# Reading a nanobody interface through its mutants

The target is UPF0235 protein TVD_06975, from Gammaproteobacteria.

Target sequence: MGRLKVKVAPGSKRNAIGGWMGDTLKLKVQAPPEKGRANAAVIELLAAELGCSKSAVQVVAGATSRSKTVVVEGWSEAELHRALSS

Starting nanobody, numbered sequentially: EVQLVESGGRLVRTGGSLRLSCAASGSTSSIRIMGWFRQAPGKEREVVALISSSRGSTWHADFVKGRFTISRDNAKNTVYLQMNSLKPEDTAVYYCAAFPYDGTLQYWGQGTQVTVSS

Backbone model:
């Protein structure tokens, strides 16, 4: 499995990948910052961008924080960085 | 519901080795990922290593790569962290965590103290 560090901007106009800030991927999500809504949006956005199942994506740290750690089963960390750089 | 019990934390000297254990009980068939996190005083909890229940695939943080190894004994529902070449900066409370297939749930142990003396 591969690990991603993400920084989430909730309450955005659209769900989108916001680019890389060092080793941290910026994500924009429409969902408000409240309990689990941002987490669900993060999972959905990453699964769609990677073309994988939502069940492959797990938030493992920062569930109530804008700074989150996510893992994706079936992907190496290098594969994730390559896939999300475009 | 899942209960997690860590053990094995103690004082060791720099360069030493230590093995942590985390025994899981309860609804353990629902667990997708288990792992080790650590928190030093005044710092945020950080992920150390993760292991998948179904595939045994692993991930290790760069700051422990080559020194720590996560492993699992499926028969005992127990996850281990083998910690080698310990450094003073590894001093922290180490927490076991479990992440069910329901991605909104997470379970945590009480933590075990690891202290690495110079």
């Amino acid at each position: 499995m591969g690990r991603l560090k993400v920084k989430v901007a909730p309450g955005s106009k659209r769900n989108a990948i916001g680019g890389w800030m060092g080793d941290t991927l910026k994500l924009k999500v429409q969902a408000p910052p409240e309990k689990g809504r941002a987490n669900a949006a993060v999972i959905e956005l990453l699964a769609a961008e990677l073309g994988c199942s939502k069940s492959a994506v797990q938030v493992v740290a920062g569930a109530t924080s804008r700074s989150k750690t996510v893992v994706v089963e079936g992907w190496s960390e290098a594969e994730l960085h390559r896939a999300l750089s475009s | 519901e899942v209960q997690l019990v860590e053990s094995g934390g103690r004082l060791v000297r720099t360069g030493g080795s230590l093995r942590l254990s985390c025994a899981a009980s309860g609804s353990t068939s629902s667990i997708r990922i288990m792992g080790w996190f650590r928190q030093a005083p005044g710092k945020e909890r950080e992920v150390v290593a993760l292991i998948s229940s179904s595939r045994g695939s692993t991930w290790h943080a760069d700051f422990v790569k080559g020194r720590f190894t996560i492993s699992r004994d499926n028969a005992k529902n127990t996850v281990y962290l083998q910690m080698n070449s310990l450094k003073p900066e590894d001093t922290a409370v180490y927490y076991c965590a479990a992440f069910p297939y329901d991605g909104t749930l997470q379970y945590w142990g009480q933590g075990t103290q690891v202290t690495v003396s110079s």

Nothing here comes from an experiment: the structures and all effects on binding are a model's predictions.

## CDR2 and its neighbours around target E73

What do S52D and P100G do to the starting nanobody? Predicted binding is about the same, so the start remains the parent, the best design so far and the basis of the next mutant. Binder S52 donates a hydrogen bond to target E73, whereas aspartate sets a like charge beside it. Binder position 100 only grazes the target either way. A new contact between binder I33 and target M1 may offset the repulsion.

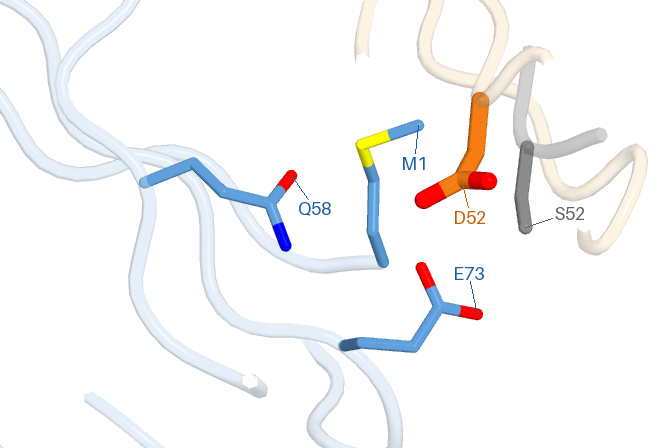
S52D, with the old side chain in gray, the new one in orange, and target M1, Q58 and E73 in blue. Throughout, dashed lines are the polar contacts of just the one model drawn; a bond that most other predictions lack is treated as absent in the text.

How does a mutant with R32Y, I33H and S52K fare? It is predicted to bind far more weakly. In the parent, R32 hydrogen-bonds to the backbone of target S55, I33 rests against target Q58, and S52 bonds to target E73. The mutant cannot be placed reliably, so which loss matters is unknown, but a positive charge offered to E73 does not rescue it.

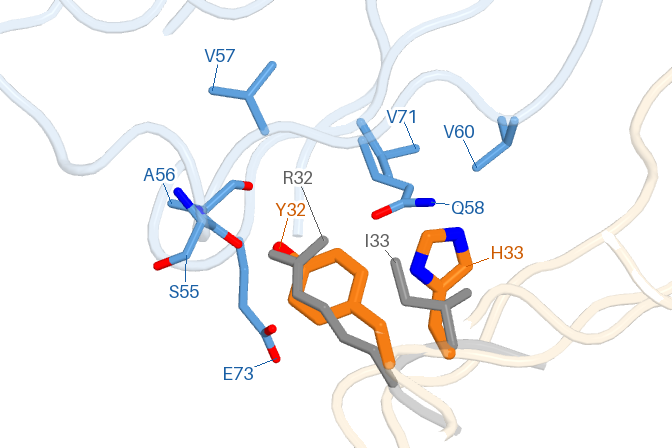
R32Y and I33H, overlaid on the parent's pose beside target S55, Q58 and E73.

What about S52T with F99R? Predicted affinity is much lower, and the pose is again uncertain. Threonine keeps a hydroxyl, while arginine replaces a CDR3 ring that lies against target Q58 and V60. Putting a charge on that partly nonpolar strand surface is a plausible cost, although the two mutations are not separated.

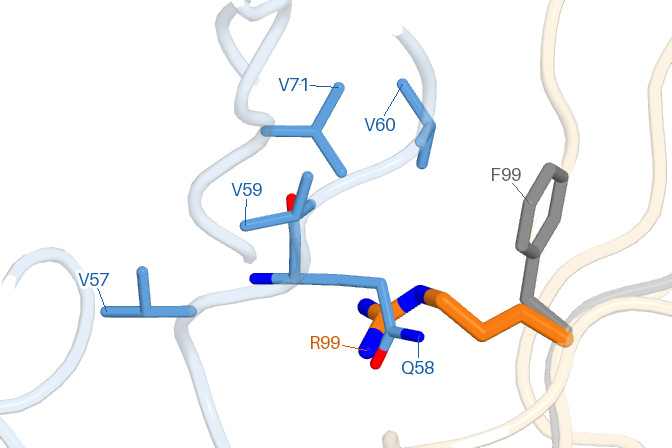
F99R, overlaid on the parent's pose near target Q58, V60 and V71.

What follows from S52F and G103H? The pair is predicted to be severely damaging, and no dependable pose emerges. Phenylalanine cannot supply serine's hydrogen bond to target E73, and histidine adds bulk where glycine just brushes target Q58. Crowding at either site could be responsible.

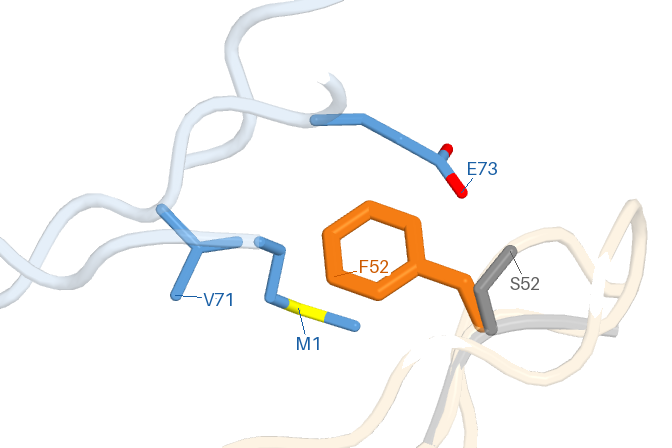
S52F, overlaid on the parent's pose with target M1, V71 and E73.

How do R55E, W59S and F99V compare with the parent? Together they are predicted to be tolerated, with no real gain, and are not kept. Binder E55 brings a like charge near target E73. S59 touches target M1 instead of R3 and E77, and V99 holds target V60 but lets go of Q58. New contacts may compensate: binder R32, I33 and F37 meet target Q58, M1 and A61, respectively.

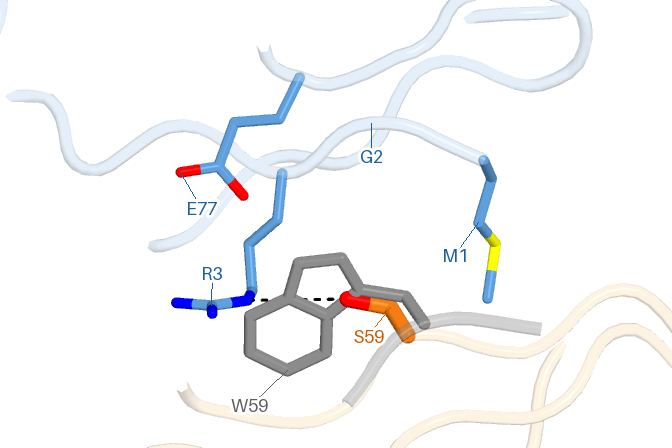
W59S beside target M1, G2, R3 and E77.

What happens with R55S and P100A? Predicted binding is stronger, and this mutant becomes the parent. Where arginine merely leans on target E73, binder S55 forms a hydrogen bond with it, suggesting that a short hydroxyl side chain suits this carboxylate. Alanine, like proline, hardly reaches target Q58, while binder I33 gains contact with target M1. Either mutation could contribute.

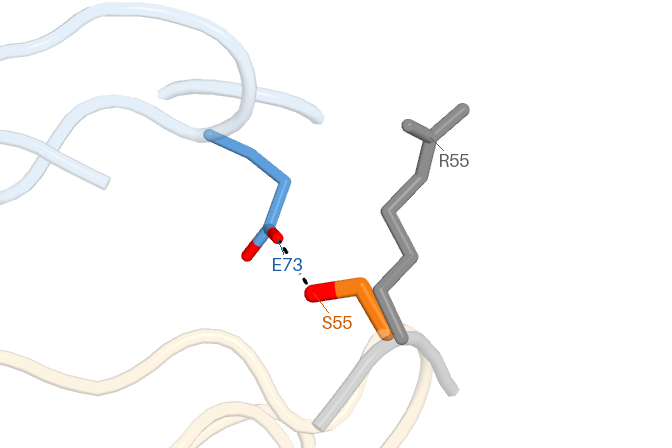
R55S next to target E73.

## CDR3 along the target strand

Starting from this parent, what do S55R, F99W and D102S do? They are predicted to weaken binding. The returning arginine gives up the hydrogen bond to target E73. Binder D102 lies against target I43 and pairs backbone to backbone with target V59, whereas S102 makes no lasting contact. Tryptophan spans target Q58 and V60, apparently too little to make up for these losses.

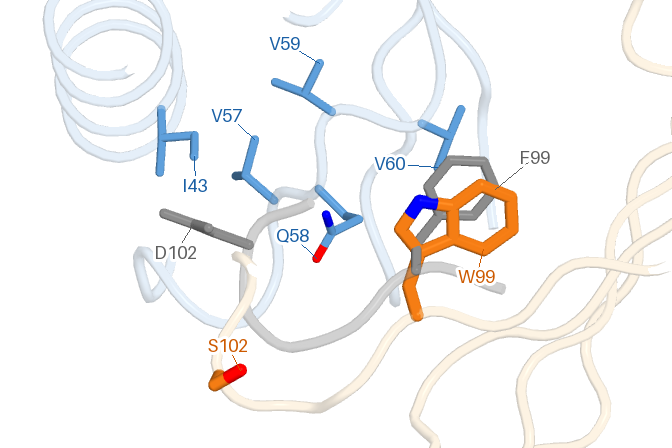
F99W and D102S with target I43 and V57 through V60.

Do A100L, G103P and Q106E shift the balance? Predicted affinity is essentially unchanged, and the parent stays. Proline settles against I43 on the target helix, a reasonable nonpolar match, but L100 and E106 only skim the target. Elsewhere, binder R32 gains hydrogen bonds, and L50 replaces I33 against target M1, with no net benefit.

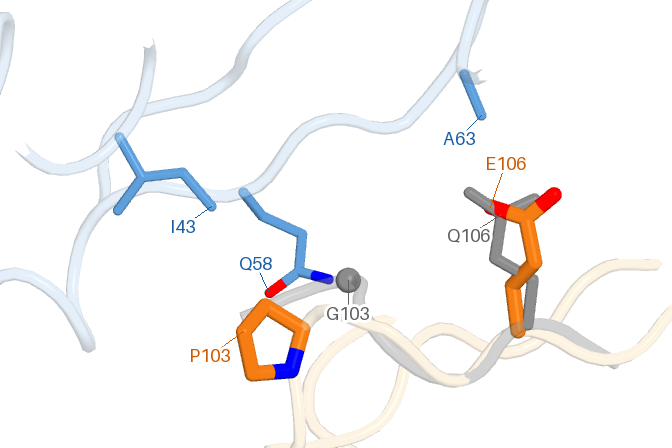
G103P and Q106E near target I43, Q58 and A63, with the parent overlaid on the mutant's pose.

## Around the target's N-terminus

Where do S52H, S57A and G103W lead? Predicted binding is far weaker, without a trustworthy pose. The parent's S52 and S57 hydrogen-bond to target E73 and the backbone of target M1, respectively. Both hydroxyls disappear just as a large ring replaces glycine in CDR3, so lost bonds and crowding are both candidate causes.

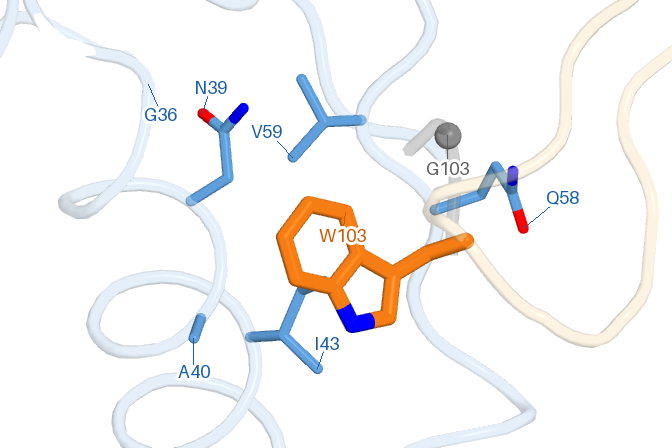
G103W among target G36, N39, A40, I43, Q58 and V59.

What is the effect of R32D, L50W and S57D? This mutant is predicted to bind much more weakly, and its placement is unresolved. Binder R32 and S57 both bond to the target backbone, and aspartate's side chain normally cannot donate to a carbonyl. Tryptophan may also be too large where L50 sits at the fringe of target M1, V60 and V71.

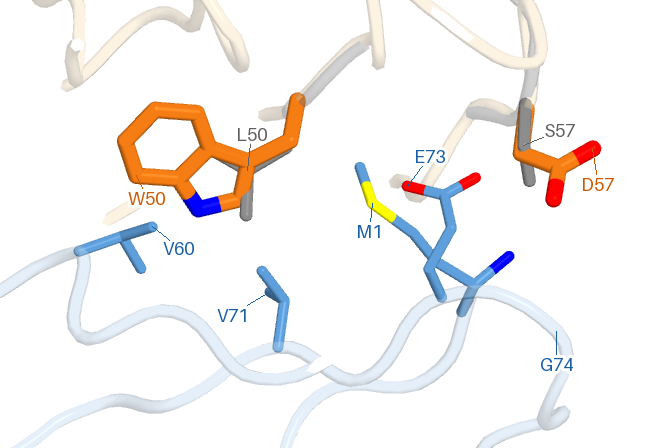
L50W and S57D, overlaid on the parent's pose near target M1, V60, V71 and E73.

How about I33M, I51M and S57G? Predicted affinity is lower. Binder I33 nestles among target M1, Q58, V60 and V71, of which methionine retains only M1 and V71. Glycine loses the hydrogen bond to the target M1 backbone, while binder position 51 stays peripheral. The changes at 33 and 57 therefore look the likelier causes.

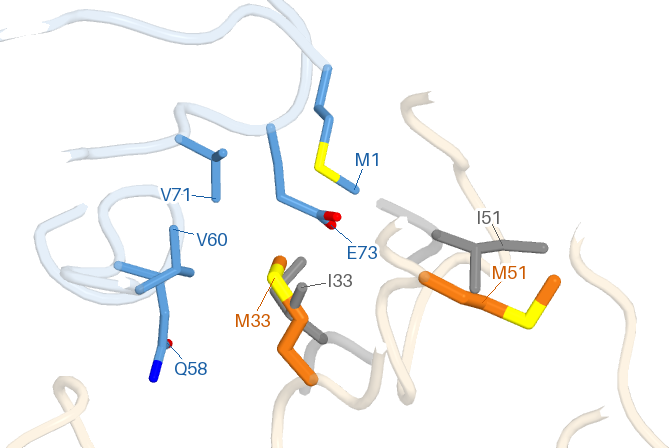
I33M and I51M with target M1, Q58, V60 and V71.

What comes of combining W59R, F99I and Y101S? The set is predicted to weaken binding greatly, leaving no reliable pose. It removes aromatic residues across the interface: W59 at target R3 and E77, F99 at target V60, and Y101, whose backbone bonds to target Q58. The new arginine might also repel target R3.

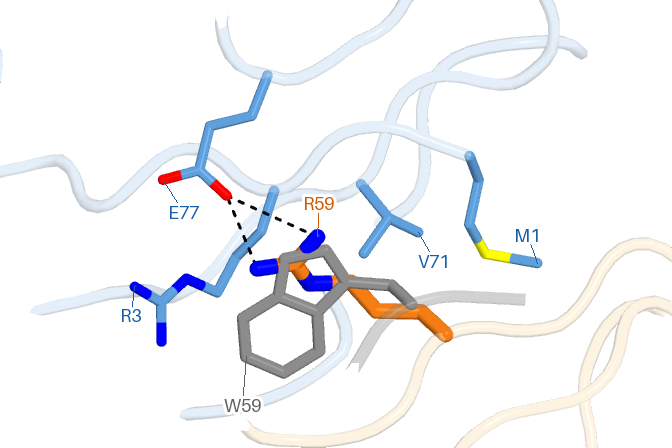
W59R near target M1, R3, V71 and E77.

## The loops around target S55, Q58 and V60

How does the parent respond to R32N, I33L and A100L? The mutant is predicted to bind more tightly and becomes the new parent. Asparagine keeps the hydrogen bond to the target S55 backbone and adds one to target Q58, which the backbone of L100 now also engages. L33 covers less of the target than isoleucine, but binder L50 takes over target V60 and V71.

These gains seem to outweigh the lost bonds from binder S57 to target M1 and from binder W59 to target E77. A100L also appears in an earlier neutral mutant, so it cannot simply take the credit.

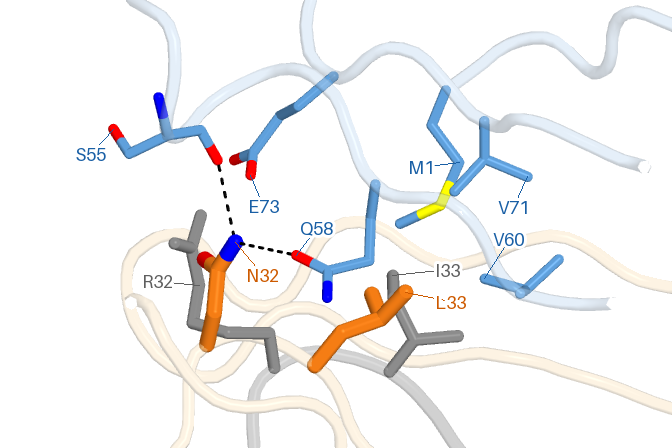
I33L and R32N with target M1, S55, Q58, V60 and V71.

What if N32R, S53N and G103P are applied to that design? Predicted binding is weaker. Arginine looks well connected, bonding to the backbone of target S55 and A56 and forming a salt bridge with target E73. Yet binder positions 32 and 100 both lose their hydrogen bonds to target Q58, which may matter more. N53 has no stable partner, and P103 remains at the margin.

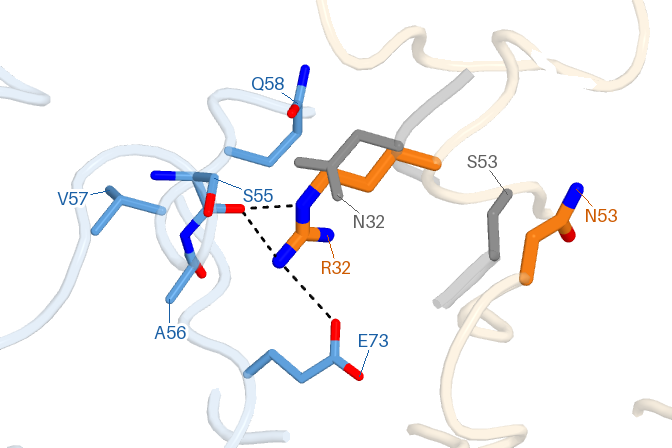
N32R and S53N beside target S55, A56, Q58 and E73.

How do L33H, S54R and W59Q play out? They are predicted to be highly damaging. Histidine hydrogen-bonds to target Q58 and E73 but leaves M1, glutamine trades target M1 and R3 for E73, and R54 hardly engages. The pose moves, and binder N32, L50 and S52 lose interactions with target Q58, V60 and E73, respectively. New polar bonds apparently cannot pay for that rearrangement.

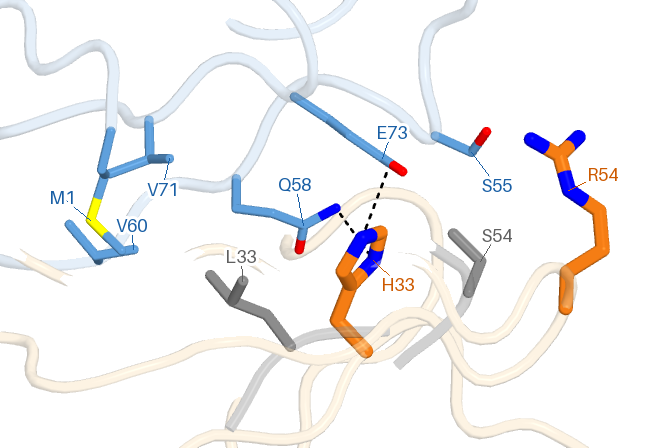
L33H and S54R with target M1, S55, Q58 and E73.

What do S54R, G103P and Q106R do together? They are predicted to strengthen binding, and all three pass into the new parent. Q106 scarcely reaches target A63, whereas the longer arginine hydrogen-bonds to the backbone of target V59. Proline rests on target I43, and R54 only brushes target S55. Binder S57 regains its bond to target M1, though N32 loses its bond to target Q58. Q106R is an appealing explanation, since the other two occur in mutants that bring no gain, but it is not isolated.

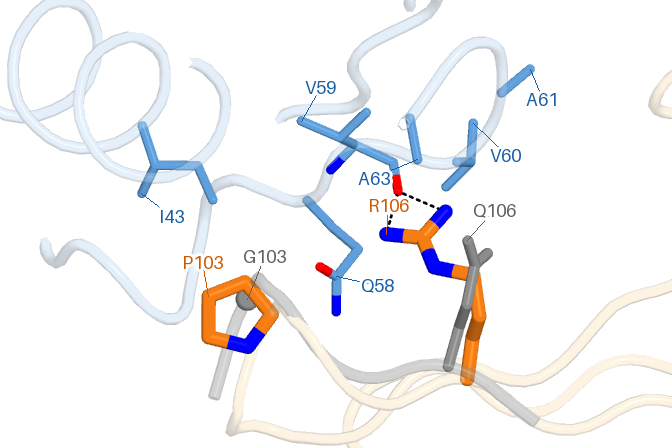
Q106R and G103P near target I43, Q58, V59 and A63.

What results from restoring starting residues through N32R, L100P and R106Q? Predicted affinity is far lower. Proline loses the backbone hydrogen bond to target Q58, glutamine loses the one to target V59, and binder Y101 comes away from target S55. R32 adds bonds to target A56 and Q58, which suggests that extra CDR1 contacts cannot replace this CDR3 attachment.

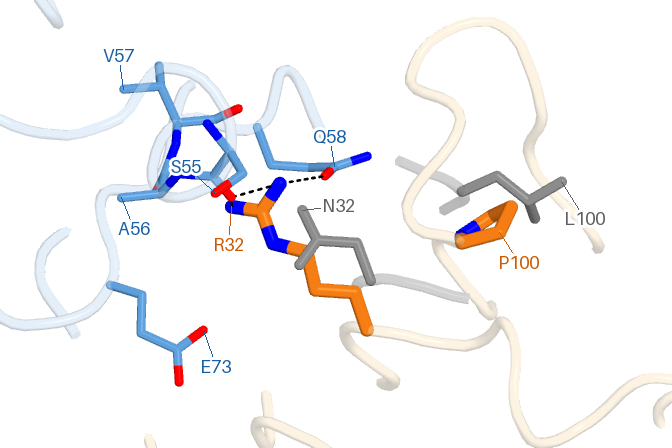
N32R and L100P beside target S55 through Q58 and E73.

How does the interface take L50F, S55Y and W59Y? The mutant is predicted to bind far more weakly. Phenylalanine keeps target V60 but not V71, and Y55 lies against target E73 without serine's hydrogen bond. Y59 preserves the contacts with target M1 and R3. Binder S57 switches from target M1 to E73, and binder T58 pairs with the M1 backbone, so the larger residues at 50 and 55 may be displacing CDR2.

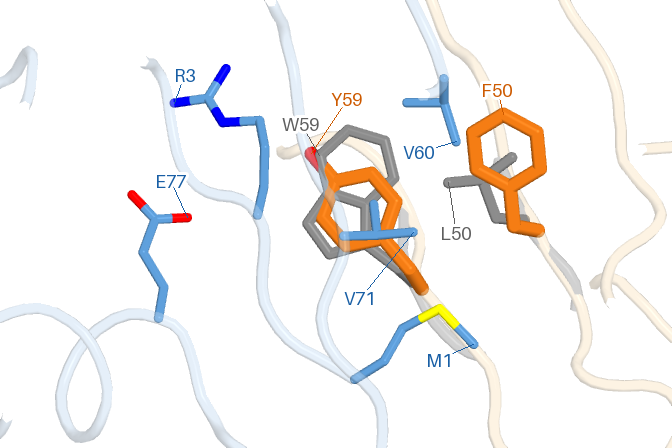
L50F and W59Y with target M1, R3, V60, V71 and E77.

What do N32M and L100V bring? Predicted binding is weaker, so the parent stands. Methionine touches target S55 but lacks asparagine's hydrogen bond to its backbone. Valine loses the backbone bond to target Q58, perhaps because its branching alters the loop's shape, and binder F99 also slips off Q58. New contacts from binder P103 and T104 to target A40 and G36 do not appear to compensate.

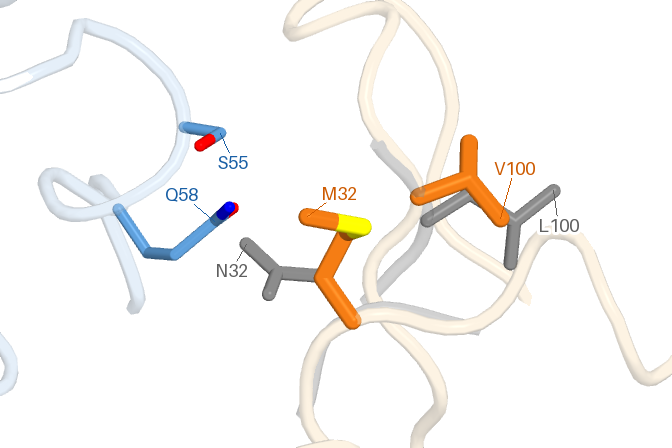
N32M and L100V next to target S55 and Q58.

## The whole interface

The best design carries R32N, I33L, S54R, R55S, P100L, G103P and Q106R relative to the start. Its predicted binding is far stronger than the start's, and its interface is modelled with confidence.

Its sequence: EVQLVESGGRLVRTGGSLRLSCAASGSTSSINLMGWFRQAPGKEREVVALISSRSGSTWHADFVKGRFTISRDNAKNTVYLQMNSLKPEDTAVYYCAAFLYDPTLRYWGQGTQVTVSS

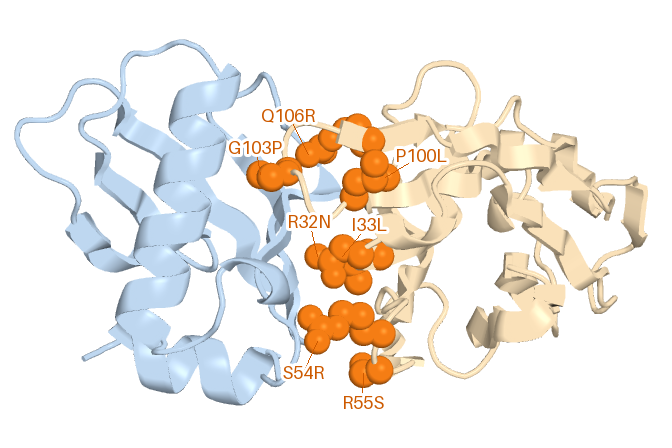
The whole final complex, with the target in pale blue, the binder in pale orange, and side chains that differ from the start as orange spheres.

The predictions favor a binder whose CDR3 follows the target strand from Q58 to V60. Leucine at 100 goes with a backbone hydrogen bond to target Q58, and arginine at 106 reaches the target V59 backbone. Around them, binder F99 covers target Q58 and V60, Y101 meets target S55, and P103 rests on target I43. Nonpolar binder residues L33, F37 and L50 cover target M1, V60 and V71, while N32 bonds to the target S55 backbone.

In CDR2, the predictions favor small hydrogen-bond donors: serines at 52 and 55 for target E73, and at 57 for the target M1 backbone. Binder W59 lies over target M1 and R3, although one tolerated mutant does without it, just as another does without S52.

They disfavor combinations that put bulky residues at binder positions 50, 52 or 55, histidine at 33, a charge at 99 or an aromatic ring at 103, as well as those that break CDR3's backbone bonds to the strand. Because every mutant changes several residues, these preferences are best read as features that work together.